# Shaping a nanobody against an Hpt domain protein

The only tryptophan in the target sequence, from an Hpt domain protein of an unclassified Methyloversatilis, lies at a mostly helical site that mixes hydrophobic and polar side chains.

Target: MPPDSDIAANPVIDAVRIDDLRALLGDALDDILRTWLEDAPAGLAAARRAGQAGEPDALIKAIHGVKGSAGNVGAIELSEVSGVLERRLKRADPALDLDAELTRLDTCYTRAACHIRTLIRS

Starting nanobody: QVQLVESGGGLVQPGGSLRLSCAASGFTVSDYLMTWVRQAPGKGPEWIAVILVSVPVNRTDSTKGRFTISRDNAKNTLYLQMTSLKPEDTALYYCAKDALRRRLTYYRGPGTQVTVSS

In silico complex, binder last:
Amino acid sequence: MPPDSDIAANPVIDAVRIDDLRALLGDALDDILRTWLEDAPAGLAAARRAGQAGEPDALIKAIHGVKGSAGNVGAIELSEVSGVLERRLKRADPALDLDAELTRLDTCYTRAACHIRTLIRS
Amino acid sequence: QVQLVESGGGLVQPGGSLRLSCAASGFTVSDYLMTWVRQAPGKGPEWIAVILVSVPVNRTDSTKGRFTISRDNAKNTLYLQMTSLKPEDTALYYCAKDALRRRLTYYRGPGTQVTVSS
């Protein structure tokens, strides 16, 4: 059995958080989830632009924003991977392949978006 | 460190208006679920308005159409605009970060008192 079978995939969605949000917000959650789906790509694009421009403070800020907004809507995989990247950026990790990590975040967003679309009732 | 400080409360006559402010530090308000909560003496907390992902949501039927949650990202400040105030709106009003009903812990400020009385 390869050791990578012990890497439990982070859940894509925090189901407890989603249930709490639905209880609090009712049908308004659908508008919030749609807004997040529309807005999150801009945050990822801002991170990529800051990385291309060699602007580490702007990059860290953009990644922090992605982590926070993803966590708020229950996109826990994207939030946790973003948090790991943020910490590596703050310590200037010399092993960091930034393009690869940003592509990983795009993939996490795609998985989260697919899942969140199934949660929207209207 | 996270801090929330409310202001703008006070004594107001029925039918009056107030604008409550919640100044935040240690985090960016636009990145989080932000809530206005009120608690009258001897009553449980009431989640009256929420803003998440720039979408404001009124939670309480008795304040719909009268209370509006908003934020100013440049000032990192959350607002509650209150109009047509009634004596039953008398309460301690506080803002909260990530306040979900089933969670036991969240960040909140000390609150600002609103008293509606003739």

All structures and substitution effects here come from computer predictions, not measurements. Numbering is sequential along each chain and follows no antibody scheme. Each round is compared with the working design, the best so far.

## Round 1

What does A99->W + L100->R do in CDR3, where A99 grazes target L24 and L100 rests against target D20?

Result: Predicted binding is about the same, and the starting design stays. W99 meets target D20 and L24 and makes a backbone hydrogen bond to target R17, while R100 has no stable contact. Gain and loss may cancel.

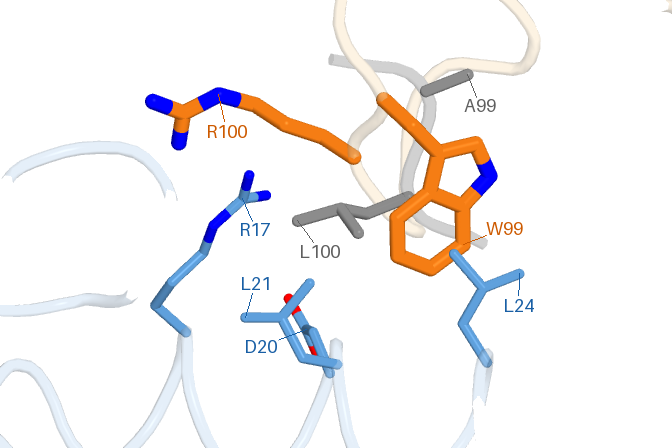
A99->W + L100->R near target R17, D20, L21 and L24, with old side chains gray, new ones orange and target residues blue. The close-ups each come from a single predicted structure, whose polar contacts are dashed; the text counts only contacts that most of the models share.

## Round 2

Binder R59 hydrogen-bonds to the backbone of target L24, and binder R102 salt-bridges to target D20. What follows from R59->S + R102->H?

Result: The predicted effect is neutral, and neither is kept. S59 loses the hydrogen bond, but H102 touches target V16 and hydrogen-bonds to D20. Binder R101 takes over the salt bridge, perhaps compensating.

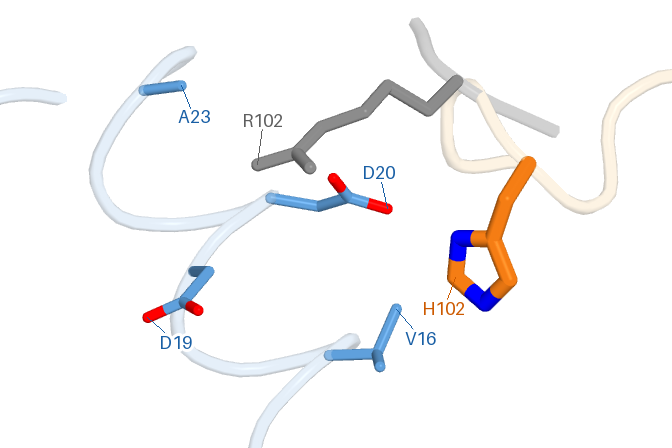
R102->H near target V16, D19, D20 and A23.

## Round 3

In CDR2, L52 lies against target I32 and N72, while CDR3's A99 skims target L24. How does L52->F + A99->W fare?

Result: Predicted affinity falls, and both are dropped. No reliable pose emerges. Since W99 is tolerated in round 1, the bulky phenylalanine is the likelier cause.

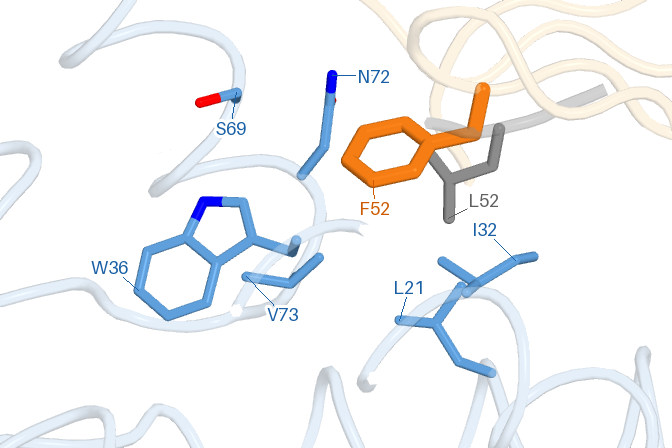
L52->F near target L21, I32, W36 and N72.

## Round 4

What about L52->I + V53->L, where L52 touches target I32 and N72, and V53 touches target I32, T35 and W36?

Result: Predicted binding is much stronger, and this becomes the working design. I52 keeps the same partners, L53 trades target T35 for S69 and V73, and binder L33 gains target L24. The reshaped hydrophobic pair probably fits better between the helices, though neither substitution is tested alone.

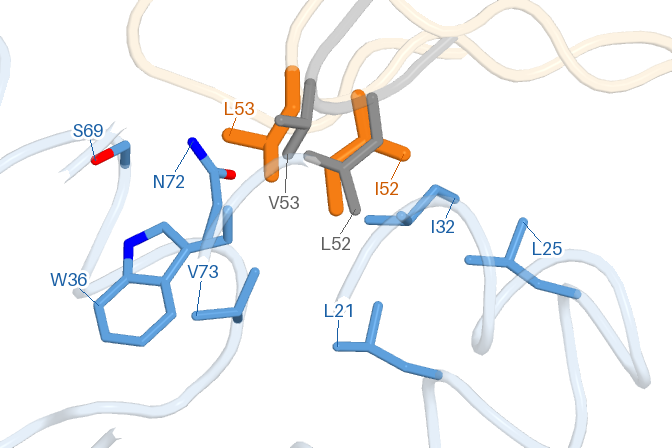
L52->I + V53->L near target I32, W36, S69, N72 and V73.

## Round 5

Binder L53 contacts target I32, W36, S69 and V73, while binder N58 has no lasting partner. What does L53->E + N58->D do?

Result: The predicted effect is negative, so both are discarded. E53 hydrogen-bonds to target N72 but loses W36 and V73, suggesting that a carboxylate replaces hydrophobic packing poorly here.

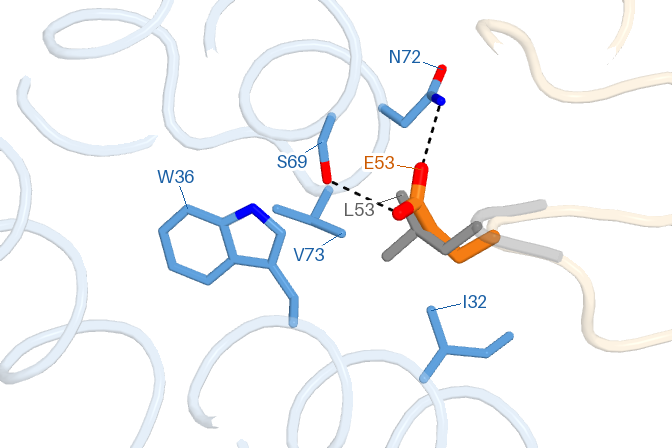
L53->E near target I32, W36, S69, N72 and V73.

## Round 6

What happens with I52->E + L53->Y, replacing two CDR2 residues that both contact target I32?

Result: Predicted affinity falls sharply, and the working design stands. The pose is too uncertain to read, but a charge and a large ring plausibly suit this hydrophobic patch badly.

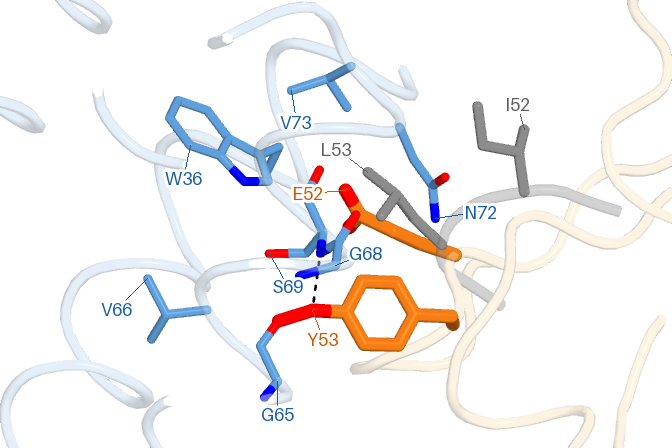
I52->E + L53->Y near target W36, G68, S69, N72 and V73.

## Round 7

CDR1's Y32 brushes target N72, and CDR2's V50 sits against target L24 and L25. How does Y32->T + V50->Y fare?

Result: Predicted binding is much weaker, and neither is kept. Both positions retain their partners, but binder D31 and L33 lose packing against target H64 and L24, respectively. The larger Y50 may displace CDR1, or T32 may support it less well.

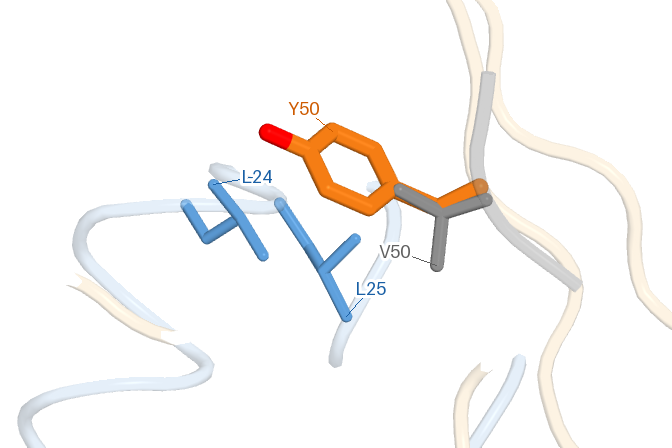
V50->Y near target L24 and L25.

## Round 8

Binder V50 covers target L24 and L25, and binder V57 covers target L25 and A28. What does V50->E + V57->Q bring?

Result: The predicted effect is strongly negative, and both valines stay. Q57 makes only glancing contact, while E50 holds a charge against the two leucines, probably at a cost in lost hydration.

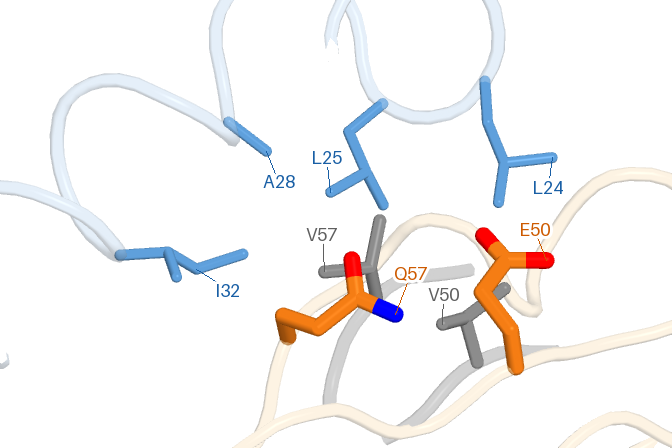
V50->E + V57->Q near target L24, L25, A28 and I32.

## Round 9

What comes of R59->W + D98->Y, given that R59 bonds to the backbone of target L24 and D98 salt-bridges to target R17?

Result: Predicted affinity falls steeply, and the pair is dropped. No dependable pose shows why, although tyrosine cannot supply the negative charge that pairs with target R17.

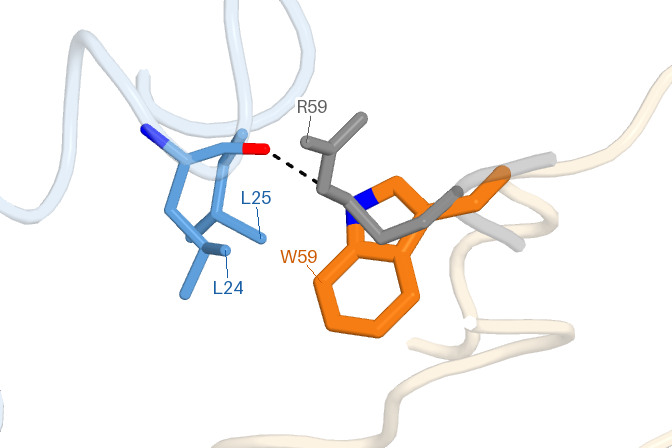
R59->W near target L24 and L25.

## Round 10

CDR1's D31 hydrogen-bonds to target H64 and, through its backbone, N72, while binder L100 touches target D20. What does D31->H + L100->Y do?

Result: Predicted binding is weaker, so neither carries forward. H31 keeps both bonds, Y100 moves to target R17, and binder R103 gains a salt bridge to target D20. These contacts do not explain the decline.

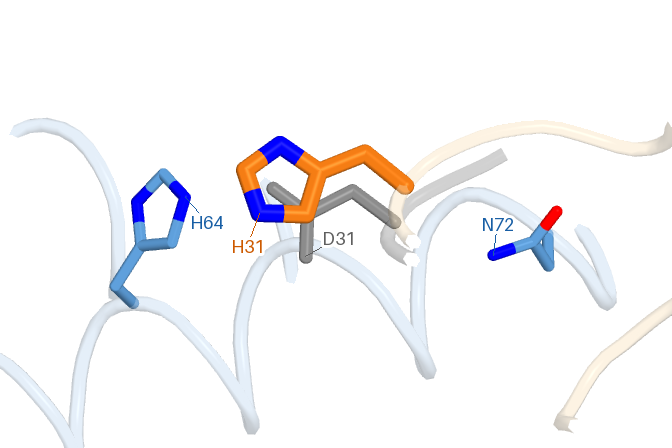
D31->H near target H64 and N72.

## Round 11

With binder D31 bonded to target H64 and N72, and binder A99 just reaching target L24, how does D31->A + A99->I fare?

Result: The predicted effect is large and negative, and both are set aside. I99 gains packing against target D20 and L24, but A31 loses target H64. That missing hydrogen bond may matter, though I99 could also contribute.

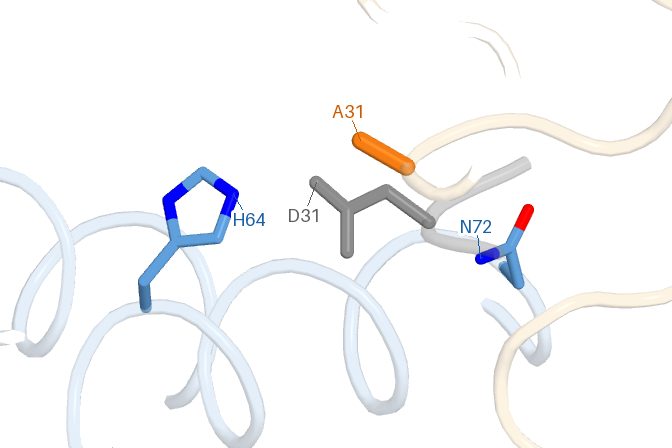
D31->A near target H64 and N72.

## Round 12

CDR2's V55 touches target I32, and CDR3's R101 has no regular partner. What follows from V55->I + R101->F?

Result: Predicted affinity rises, and both join the working design. I55 reaches target T35 as well as I32, and F101 settles against target A23 and L24. Each probably buries more nonpolar surface.

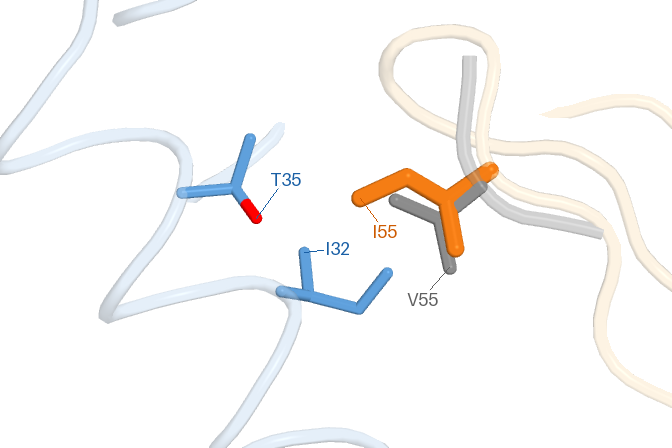
V55->I near target I32 and T35.

## Round 13

What does I52->L + L100->N do, where I52 meets target I32 and N72, and L100 meets target D20?

Result: Predicted binding is far weaker, and neither is retained. L52 keeps the same partners, while N100 disengages. The cause could be that lost contact or leucine's different branching.

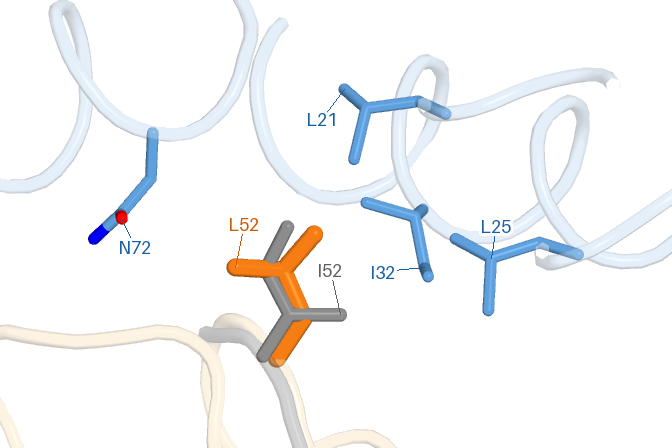
I52->L near target L21, L25, I32 and N72.

## Round 14

And I52->L + A99->E, with I52 against target I32 and N72, and A99 at the edge of target L24?

Result: Again predicted affinity falls sharply, and the working design stays. E99 finds no partner, binder R102 loses its salt bridge to target D20, and binder L33 its backbone bond to target N72. Two large declines sharing L52 suggest, without proving, that isoleucine fits better.

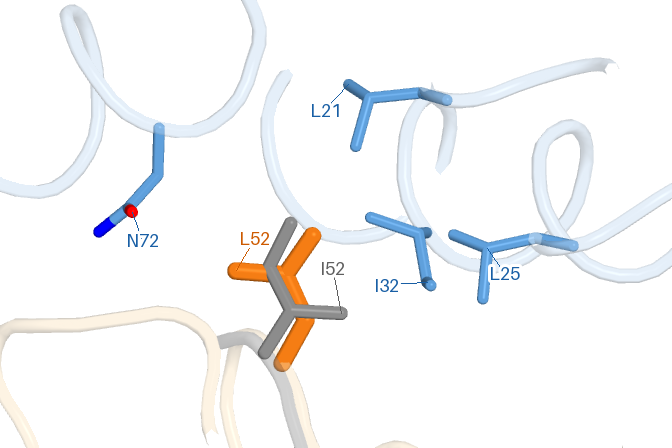
I52->L beside target L21, L25, I32 and N72.

## Round 15

In CDR3, L100 leans on target D20 and Y106 makes no consistent contact. How does L100->T + Y106->F fare?

Result: The predicted effect is positive, and both carry forward. The T100 backbone hydrogen-bonds to target R17, and F106 grazes target L24. Binder F101 shifts from target L24 to G71 and N72, while binder R102 loses its salt bridge. The benefit may come from CDR3 resettling as a whole.

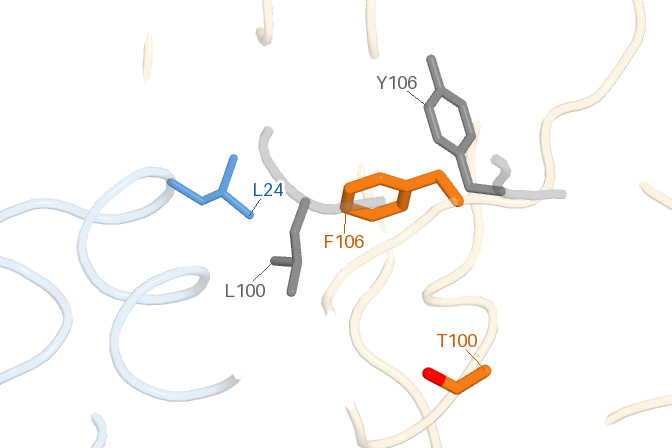
L100->T + Y106->F near target L24, with the old binder overlaid on the new pose.

## Round 16

Binder V50 contacts target L24 and L25, and binder I55 contacts target I32 and T35. What does V50->F + I55->V bring?

Result: Predicted binding is weaker, and both are dropped. The new residues keep those partners, but binder L33 and R59 lose packing against target L24, and binder F101 against target N72. As in round 7, a ring at position 50 may crowd its neighbors.

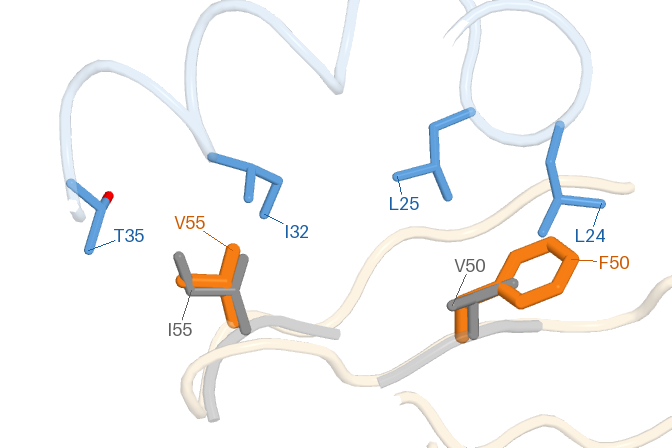
V50->F + I55->V near target L24, L25, I32 and T35.

## Round 17

CDR1's L33 touches target L24 and makes a backbone bond to target N72, while binder I52 meets target I32 and N72. What about L33->I + I52->A?

Result: Predicted affinity falls, so neither is kept. I33 only skims target R17, L21 and N72, and binder A52, L53 and F101 all lack the earlier packing against N72. A looser fit around that asparagine is the likely cost.

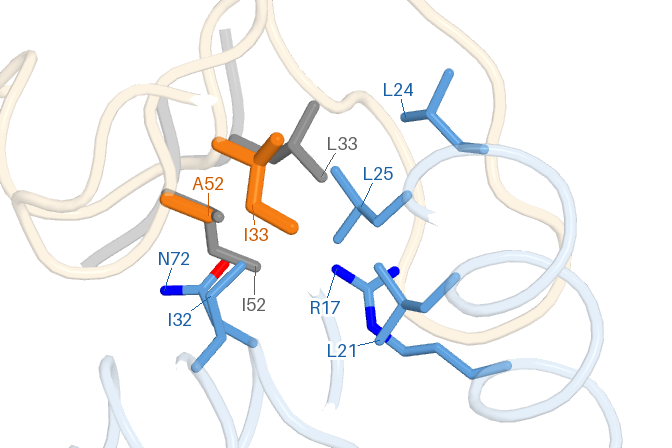
L33->I + I52->A near target R17, L21, L24, I32 and N72.

## Round 18

Binder F101 rests on target G71 and N72, and binder L104 on target D20 and L24, with a backbone bond to D20. What does F101->R + L104->P do?

Result: The predicted effect is strongly negative, and both are discarded. Neither new residue holds a contact, and binder T100 and R102 lose their backbone bonds to target R17. Proline, rigid and lacking an amide hydrogen, may distort CDR3, compounding the loss of the ring.

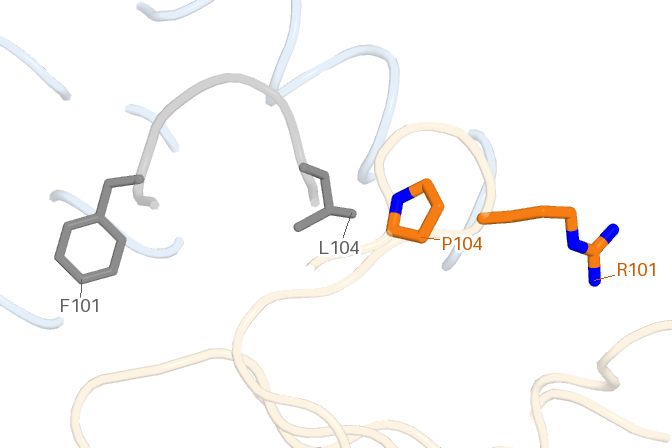
F101->R + L104->P, with the old binder overlaid on the new pose.

## What does this target want from a binder?

The best design overall comes from round 15 and carries L52->I + V53->L + V55->I + L100->T + R101->F + Y106->F. Its predicted binding is much stronger than the starting design's.

Final sequence: QVQLVESGGGLVQPGGSLRLSCAASGFTVSDYLMTWVRQAPGKGPEWIAVIILSIPVNRTDSTKGRFTISRDNAKNTLYLQMTSLKPEDTALYYCAKDATFRRLTFYRGPGTQVTVSS

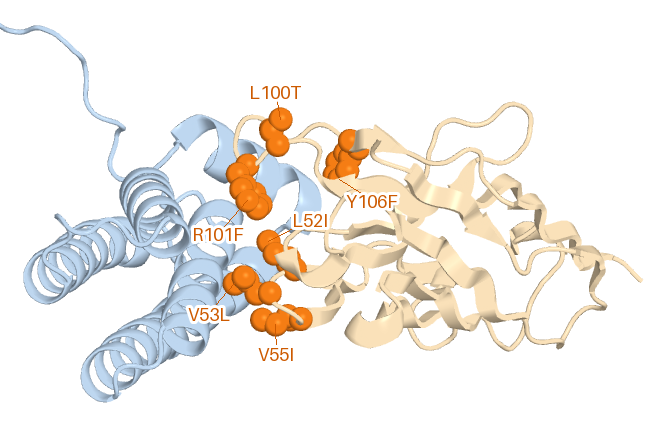
The final complex, with the target pale blue, the binder pale orange and side chains that differ from the start as orange spheres.

The predictions favor an aliphatic CDR2: I52 against target I32 and N72, L53 reaching target W36 and S69, I55 on target I32 and T35, and compact valines at 50 and 57 over target L24, L25 and A28. Binder L33, W47 and L104 add hydrophobic cover for target L24, and the ring of binder F101 lies on target G71 and N72.

Around this core, the favored design pairs binder D31 with target H64, binder D98 with target R17, and binder R103 with target D20. With a small threonine at 100, its CDR3 backbone also bonds to target R17 and D20.

Because substitutions come in pairs, individual preferences remain inferences. Still, the predictions argue against acidic residues or aromatic rings at binder positions 50, 52 and 53, leucine or alanine at 52, proline at 104, and giving up the aspartates at 31 and 98.